Client: A lone arginine sits in a loop at this binding site, among many aromatic residues. The target is the Acinetobacter UPF0102 protein SAMN05421733_105105, with this sequence: MAHQNRLGQWAEVVAIEQLQQTGFSILYQNYFSRYGEIDIVALKDDLIVFTEVKARSNTAYGKSVDALGERKQAKIIKTAEYFIMQHMHYADYDFRFDAICIDLKHVIAKNTQPDFSKVAYDLTWIENAFTLS

The starting binder is an antibody Fv, with heavy (HC) and light (LC) chains: VH: EVQLQESGPSLVKPSQTLSLTCSVTGDSVTRGDLSWIRKFPGNKLEYMGYIFGDGSTFYHPSLKSRISITRDTSKNQYYLQLNSVTTEDTATYYCARDQARYWGQGTSVTVSS VL: DIVLTQSPATLSVTPGDSVSLSCRASQSIKDFLHWYQQKSHESPRLLIKYTDSLESGIPSRFSGSGSGTDFTLSINSVETEDFGMYFCQQFIGNQMTFGGGTKLEIK

Here is the predicted structure of the unmutated complex.
């Protein structure tokens, strides 16, 4: 339980670093609307990318990167609309919805206070994880 | 948790430039907006402006000709400059983050000869 | 500019009363409205975000409602700690403005 919250927070840091290394700037982290939240809002040139971050520990066997469910997608889309309504100077930009998935390669002891920065992981960045329809 | 602290002079003479600093701790990456808000004598709040994650700024129209909001992301510091102050700029000045969700303690500024 | 008009300017009540504070916008702001409380010598404290979403740690006696141009903050059974100033704030379209405030004071 405490593992999962800290894992998620660490995974967002890793995702931000990856986005920045690719040339994105970070506009917002954990942007809220009444419908839900978006983990990361990133910008590069005229492209805004609304990014969902997913993380799994090694103890989650048999699960590949799951697609975002339709309900989660709808919430992210609605929240992105709120972002644009608040920040209308981006209204003419291109928009994309991505997922960054982080899978730990190491077994994490149940009762330790892990330093995730020293744990090996795989990062999968799925561009256009879903589109508006 | 994010922490915000305003600093700067408590007394400024008319026609001078007011310069304030907002120091942000507990957050090592610029995320979202940083706003400057002031409270006048008589309990009236004015949203002065904000700076967004890409460095773009948005200012209250009444202040647009004399306000500047800037940042130094390497220091996690944000700056307010207000030019050509008058006694009507006497107020408590706050910085606030994430659409004014988190507020600093405020710093009182008096504009007087 | 979007103008927010708060009424009444002052509301005098006895602890245990239930009250409603009004905020009216000069044009539609959808649900892009926050409510703040400010007690003497303190910084403003966010109560309600997006019209009706209670901020974490805020007592459930606070609630918000409305849409478009008419918004209400309700306090069910006012407690002594609730006296102070209340501000609405809108944030649509890169415009961020505050209402003039309502002072909630003990009768």
């Amino acid at each position: 339980m405490a593992h999962q919250n800290r894992l998620g927070q660490w995974a967002e840091v890793v995702a931000i670093e990856q986005l920045q290394q690719t040339g994105f700037s970070i506009l917002y982290q954990n942007y809220f609307s009444r419908y839900g939240e978006i983990d990361i809002v990133a910008l590069k040139d005229d492209l805004i990318v609304f990014t969902e971050v997913k993380a799994r520990s090694n103890t989650a066997y048999g699960k590949s990167v799951d697609a975002l469910g339709e309900r989660k997608q709808a919430k992210i889309i609605k929240t992105a609309e709120y972002f644009i309504m608040q920040h209308m100077h981006y209204a003419d930009y291109d928009f994309r919805f991505d997922a960054i998935c982080i899978d730990l390669k190491h077994v994490i002891a149940k009762n330790t206070q892990p330093d995730f920065s020293k744990v090996a992981y795989d990062l999968t960045w799925i561009e256009n994880a879903f589109t508006l329809s | 948790e994010v922490q915000l602290q305003e600093s700067g002079p408590s007394l400024v003479k008319p026609s001078q430039t007011l310069s304030l600093t907002c120091s942000v701790t507990g957050d090592s990456v610029t995320r979202g907006d940083l706003s400057w808000i002031r409270k006048f004598p008589g309990n009236k709040l004015e949203y002065m402006g904000y700076i967004f994650g890409d460095g773009s700024t948005f200012y209250h129209p009444s202040l647009k000709s004399r306000i500047s909001i800037t940042r130094d992301t390497s220091k996690n510091q944000y700056y307010l400059q207000l030019n050509s102050v008058t006694t009507e700029d006497t107020a408590t000045y706050y910085c606030a983050r994430d659409q004014a969700r988190y507020w600093g303690q405020g710093t009182s500024v008096t504009v007087s000869s | 500019d979007i103008v927010l008009t708060q009424s009444p300017a002052t509301l005098s009540v006895t602890p245990g009363d239930s009250v409603s504070l009004s905020c009216r916008a000069s044009q539609s702001i959808k649900d892009f409205l926050h409510w703040y409380q400010q007690k003497s010598h303190e910084s403003p404290r966010l109560l309600i975000k997006y019209t009706d979403s209670l901020e974490s740690g805020i007592p459930s006696r606070f609630s918000g409602s409305g849409s478009g141009t008419d918004f209400t903050l309700s306090i069910n059974s006012v407690e002594t700690e609730d006296f102070g100033m209340y501000f609405c704030q809108q944030f649509i379209g890169n415009q961020m403005t505050f209402g003039g405030g309502t002072k909630l004071e003990i009768k």

Consultant: That arginine is target Arg34, which forms salt bridges with LC Asp31 and LC Asp52. Numbering runs sequentially along each chain and follows no antibody scheme. All structures and binding changes here are computed predictions, not laboratory measurements.

Client: Does a design with HC G32L and LC Y50T bind more tightly than the starting one?

Consultant: No, predicted binding is far weaker. HC Gly32, in CDR-H1, normally makes a backbone hydrogen bond with target Leu27. LC Tyr50, in CDR-L2, bonds to the backbone of target Phe32 and rests against target Phe32, Ser33, Arg34 and Tyr82. The variant cannot be placed reliably, and this pair alone cannot assign the blame.

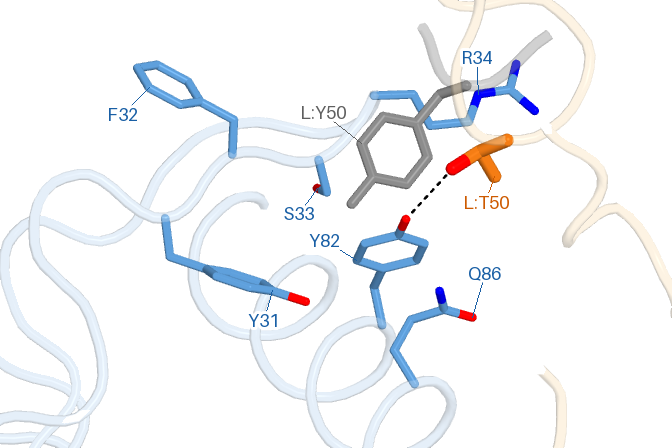
LC Y50T, with the old side chain gray, the new one orange, and target Tyr31, Phe32, Ser33, Arg34, Tyr82 and Gln86 blue. These views use one predicted model apiece and draw its polar contacts as dashes; some don't hold up in repeat predictions, and the text doesn't count them.

Client: Is binding lower or higher after LC Y50V alone?

Consultant: Much lower, by prediction, with no dependable bound arrangement. Valine probably lacks the reach and broad face needed to cover the tyrosine's partners, and it has no hydroxyl.

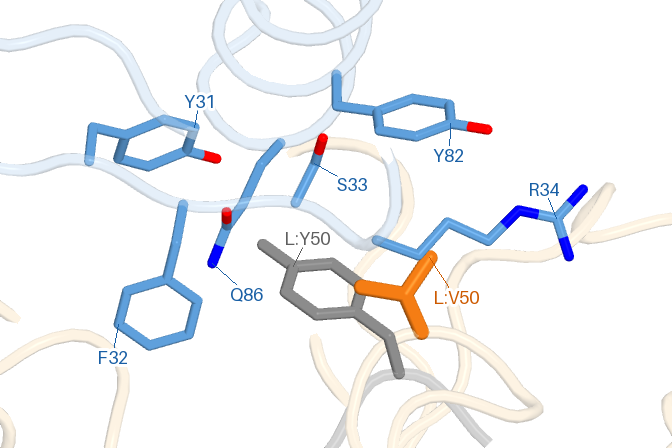
LC Y50V beside target Tyr31, Phe32, Ser33, Arg34, Tyr82 and Gln86.

Client: Would you call an HC G32M design a stronger or weaker binder?

Consultant: Far weaker, as modelled. Methionine finds no lasting partner, and the backbone bond to target Leu27 disappears. LC Phe32 and LC Asn94 also lose contacts with target Gln86. Since the leucine design also fares badly, I suspect bulk here keeps the two backbones apart.

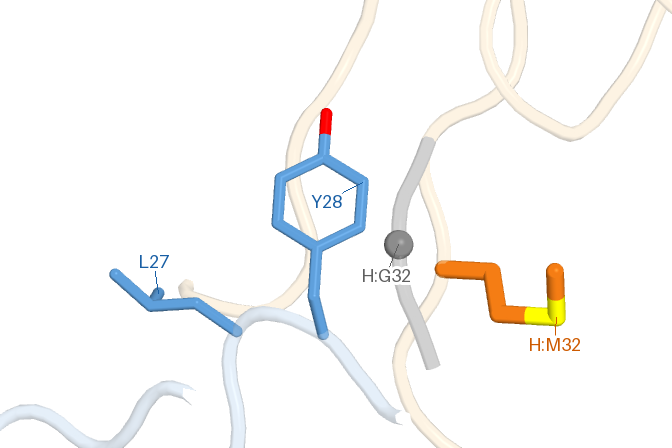
HC G32M with target Leu27 and Tyr28.

Client: Does LC D31I make the binder stickier?

Consultant: No, it is predicted to be much less sticky. This CDR-L1 aspartate pairs with target Arg34, and both touches and hydrogen-bonds to target Tyr82. The variant has no trustworthy pose, plausibly because isoleucine's side chain offers neither charge nor hydrogen bonding.

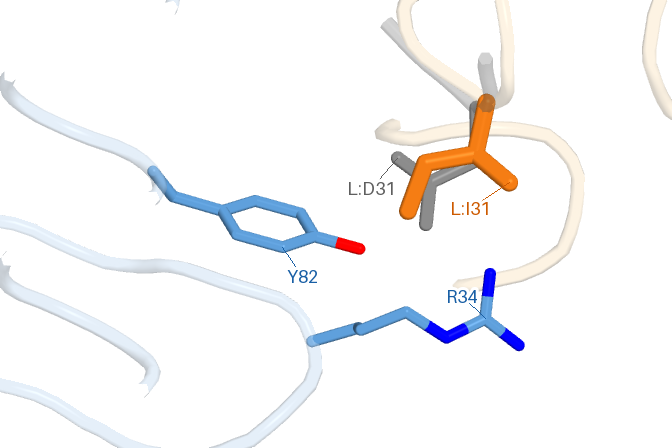
LC D31I laid onto the earlier design's pose, with target Arg34 and Tyr82.

Client: Does the HC R31Y variant bind more tightly than the starting design?

Consultant: Yes, predicted binding is tighter. The CDR-H1 arginine contacts only target Gln29. Tyrosine lies against target Ile16, Ile26 and Tyr28, hydrogen-bonds to target Gln20, and pairs backbones with Gln29. Its ring likely suits that hydrophobic patch better than a charged side chain does. This becomes the working design.

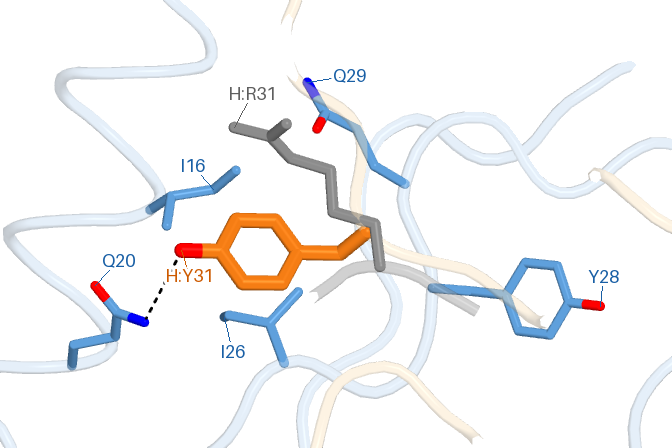
HC R31Y with target Ile16, Gln20, Ile26, Tyr28 and Gln29.

Client: From there, is binding lower or higher after HC F52W with LC F91Y?

Consultant: Neither; computed binding is essentially the same. In CDR-H2, tryptophan keeps the contacts with target Tyr28, His87 and Tyr90, adding target Phe83 and a hydrogen bond to Tyr90. In CDR-L3, tyrosine stays against target Gln86 and gains bonds to it and to His87. However, HC Gln99 and LC Tyr50 lose contacts with target Phe32, perhaps cancelling the gains. Neither substitution is kept.

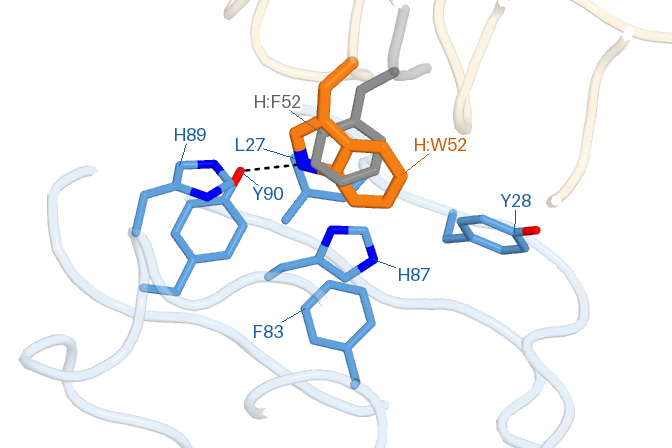
HC F52W with target Leu27, Tyr28, Phe83, His87, His89 and Tyr90.

Client: Would LC D31Y give a stronger or weaker binder?

Consultant: Weaker, in the prediction. Tyrosine leans on target Arg34, but the salt bridge and the contacts with target Tyr82 are gone. Together with the isoleucine result, this suggests that packing cannot replace the aspartate's polar interactions.

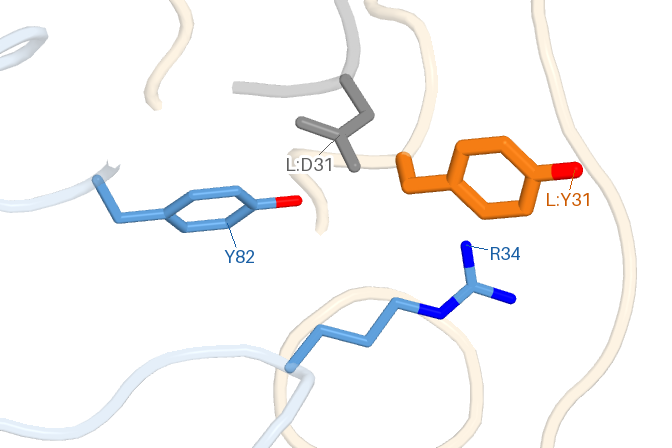
LC D31Y beside target Arg34 and Tyr82.

Client: Does LC D52W make it stickier?

Consultant: No, it is modelled as about equally sticky, so the aspartate stays. This CDR-L2 position trades its salt bridge with target Arg34 for packing against the same residue. Its charge seems more dispensable than that of LC Asp31.

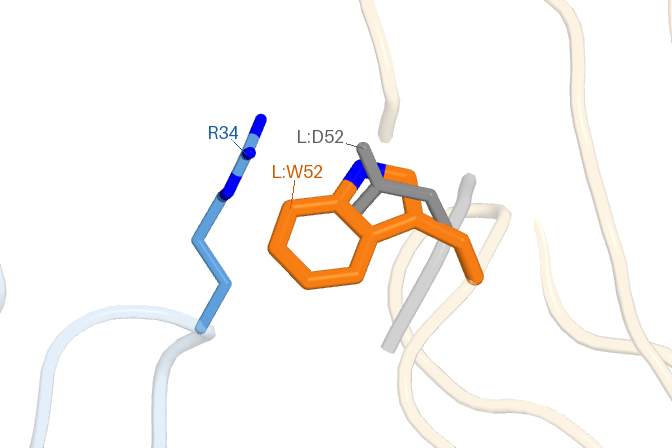
LC D52W beside target Arg34.

Client: Does a variant with HC G53A and LC F91N bind more tightly than the working design?

Consultant: Yes, it is predicted to. In CDR-H2, alanine packs against target Leu27, where glycine makes a backbone hydrogen bond. LC Asn91 replaces the phenylalanine's packing against target Gln86 with a backbone hydrogen bond. Elsewhere, HC Asp54 gains a bond to target His89 and HC Asp98 meets target Tyr28, though HC Tyr31 loses both its hydrogen bonds. Neither substitution can take sole credit, and both join the working design.

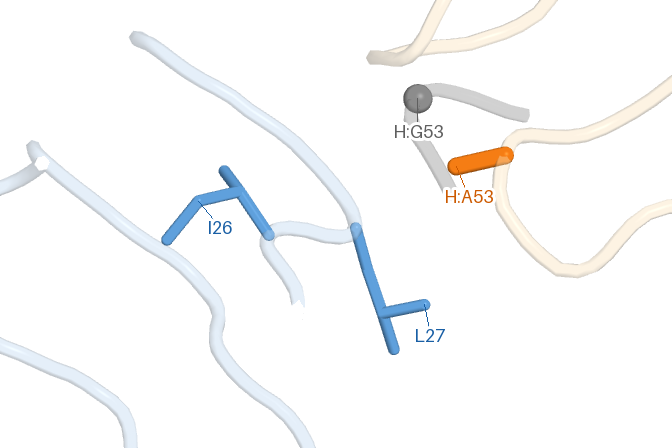
HC G53A with target Ile26 and Leu27.

Client: Is binding lower or higher after HC F52H with LC F32L?

Consultant: Higher, as computed. HC Phe52 touches target Leu27, Tyr28, Phe83 and His87, whereas histidine sits against target His87, His89 and Tyr90 and hydrogen-bonds to Tyr90. HC Asp33 also gains a bond to target His87. In CDR-L1, leucine keeps the phenylalanine's partners, target Tyr82, Met85 and Gln86. A polar ring may suit the target's histidine-bearing loop, but the two effects cannot be separated. Both substitutions carry forward.

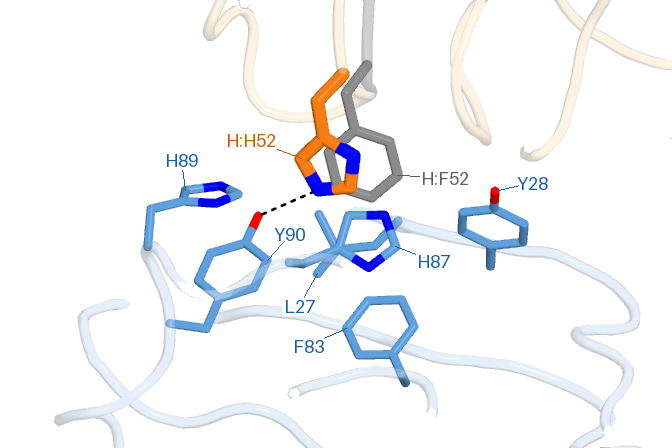
HC F52H with target Leu27, Tyr28, Phe83, His87, His89 and Tyr90.

Client: With HC D33E and LC K30L, would you call the result stronger or weaker?

Consultant: Far weaker, by prediction. HC Asp33 hydrogen-bonds to target Tyr28 and His87, while LC Lys30 lies against target Met85. Glutamate's extra length might spoil those bonds, but no convincing complex emerges, and either substitution could be responsible.

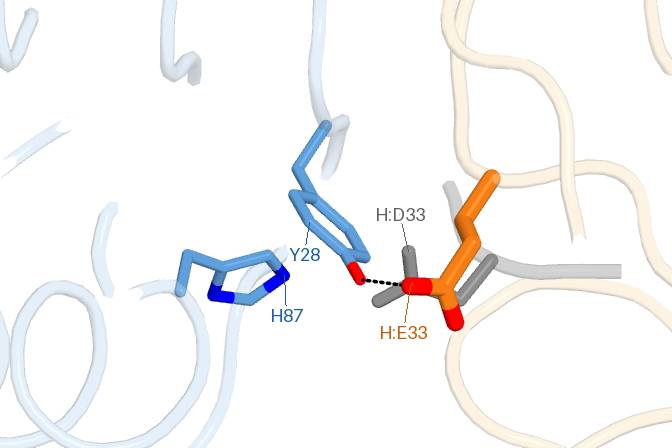
HC D33E with target Tyr28 and His87.

Client: Does LC K49N make the binder stickier?

Consultant: No, expected stickiness is about the same. This framework lysine only grazes target Ser33, and asparagine makes no consistent contact, so there seems little to lose. The lysine stays.

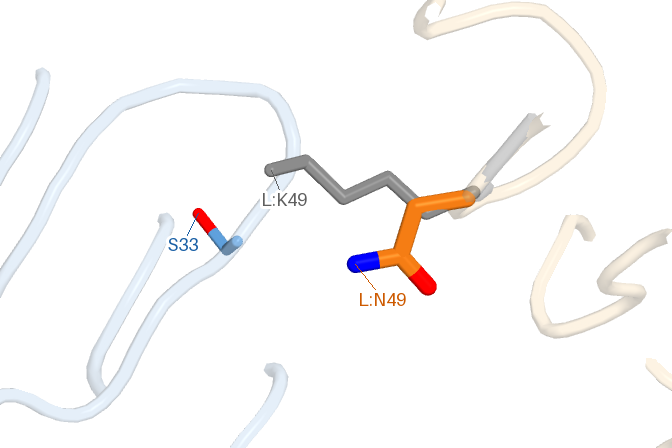
LC K49N beside target Ser33.

Client: Does the working design bind more tightly with LC Y50T alone?

Consultant: No, modelled binding is far weaker. Threonine still touches target Ser33 and Arg34 and bonds to the latter's backbone. It lacks the tyrosine's packing against target Tyr82 and its hydrogen bonds to target Phe32 and Gln86. Like valine, it is probably too short to bridge these two stretches of the target.

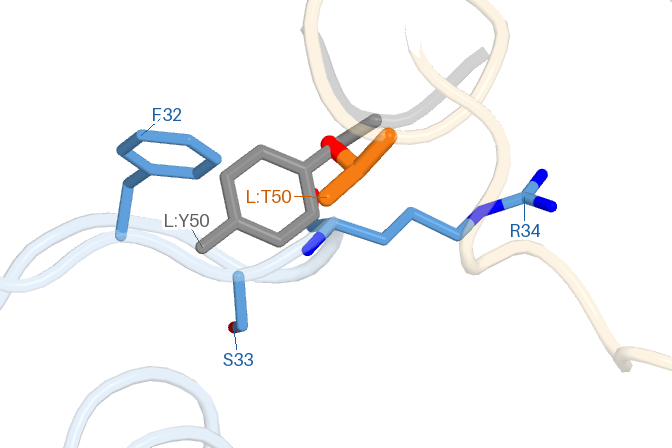
LC Y50T, with the old binder laid onto the new pose, beside target Phe32, Ser33 and Arg34.

Client: Is binding lower or higher after HC H52V?

Consultant: Much lower, in the prediction. Valine only brushes target His89 and Tyr90, giving up the histidine's packing against target His87 and its bond to Tyr90. HC Asp33 and HC Asp54 also lose their bonds to those target histidines. Designs with phenylalanine, tryptophan or histidine here all hold up, so a ring appears to matter.

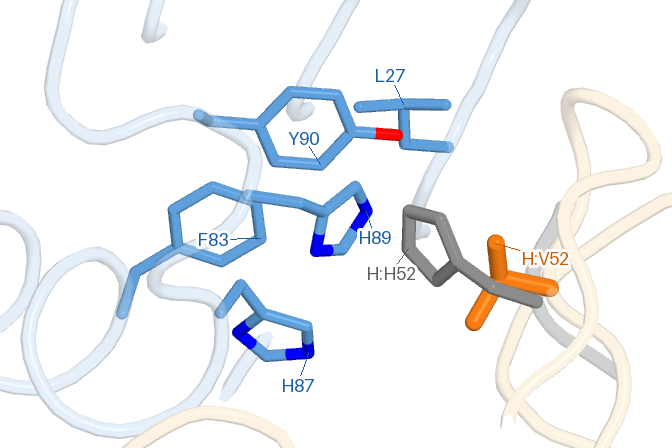
HC H52V with target Leu27, Phe83, His87, His89 and Tyr90.

Client: Would HC R101Y give a stronger or weaker binder?

Consultant: Neither; computed binding is comparable. The CDR-H3 arginine rests on target Phe32, while tyrosine finds no stable partner, suggesting that this contact contributes little. The substitution is not kept.

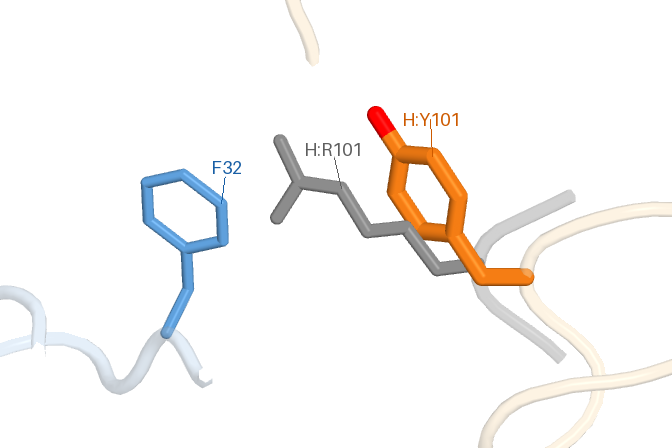
HC R101Y beside target Phe32.

Client: Do HC Y31Q and HC Q99T together make it stickier?

Consultant: No, it is predicted to be far less sticky. HC Tyr31 covers target Ile16 and Ile26, whereas HC Gln99, in CDR-H3, only skims target Tyr28, Gln86 and His87. Losing the ring is the likelier cause, but with two substitutions and no reliable pose, that remains an inference. Neither is kept.

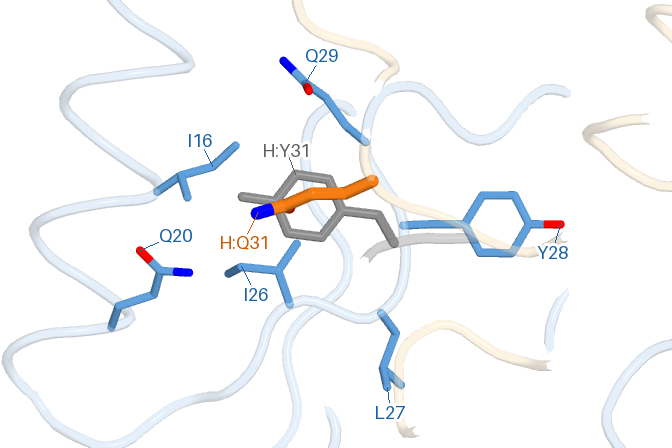
HC Y31Q laid onto the earlier design's pose, with target Ile16, Gln20, Ile26, Leu27, Tyr28 and Gln29.

Client: Which design comes out best overall?

Consultant: The one carrying HC R31Y, F52H and G53A with LC F32L and F91N. It is predicted to bind far better than the start, with a confidently modelled interface. Its sequence is: VH: EVQLQESGPSLVKPSQTLSLTCSVTGDSVTYGDLSWIRKFPGNKLEYMGYIHADGSTFYHPSLKSRISITRDTSKNQYYLQLNSVTTEDTATYYCARDQARYWGQGTSVTVSS VL: DIVLTQSPATLSVTPGDSVSLSCRASQSIKDLLHWYQQKSHESPRLLIKYTDSLESGIPSRFSGSGSGTDFTLSINSVETEDFGMYFCQQNIGNQMTFGGGTKLEIK

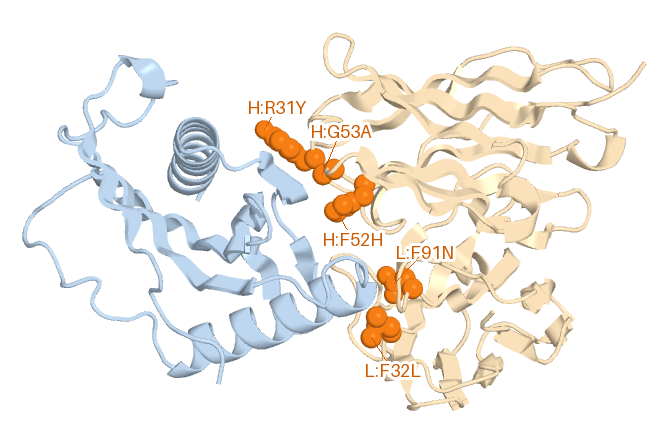
The whole final complex, with the target pale blue, the binder pale orange, and side chains that differ from the start as orange spheres.

Client: So what does this target want from a binder?

Consultant: The predictions favor three rings: tyrosine at LC 50, spanning target Phe32 to Arg34 and the helix bearing target Tyr82; tyrosine at HC 31, over target Ile16 and Ile26; and an aromatic at HC 52, histidine in the best design, against target His87, His89 and Tyr90. They also favor aspartate at LC 31, facing target Arg34, and glycine at HC 32, beside the backbone of target Leu27.

HC Ala53, LC Leu32, LC Asn91 and the retained HC Asp33 fit the best design, though their support comes only from paired substitutions. LC 49, LC 52 and HC 101 each tolerate the one replacement tried, without gain. The predictions argue against short, branched side chains at LC 50 or HC 52, bulk at HC 32, and a hydrophobic or aromatic replacement for LC Asp31.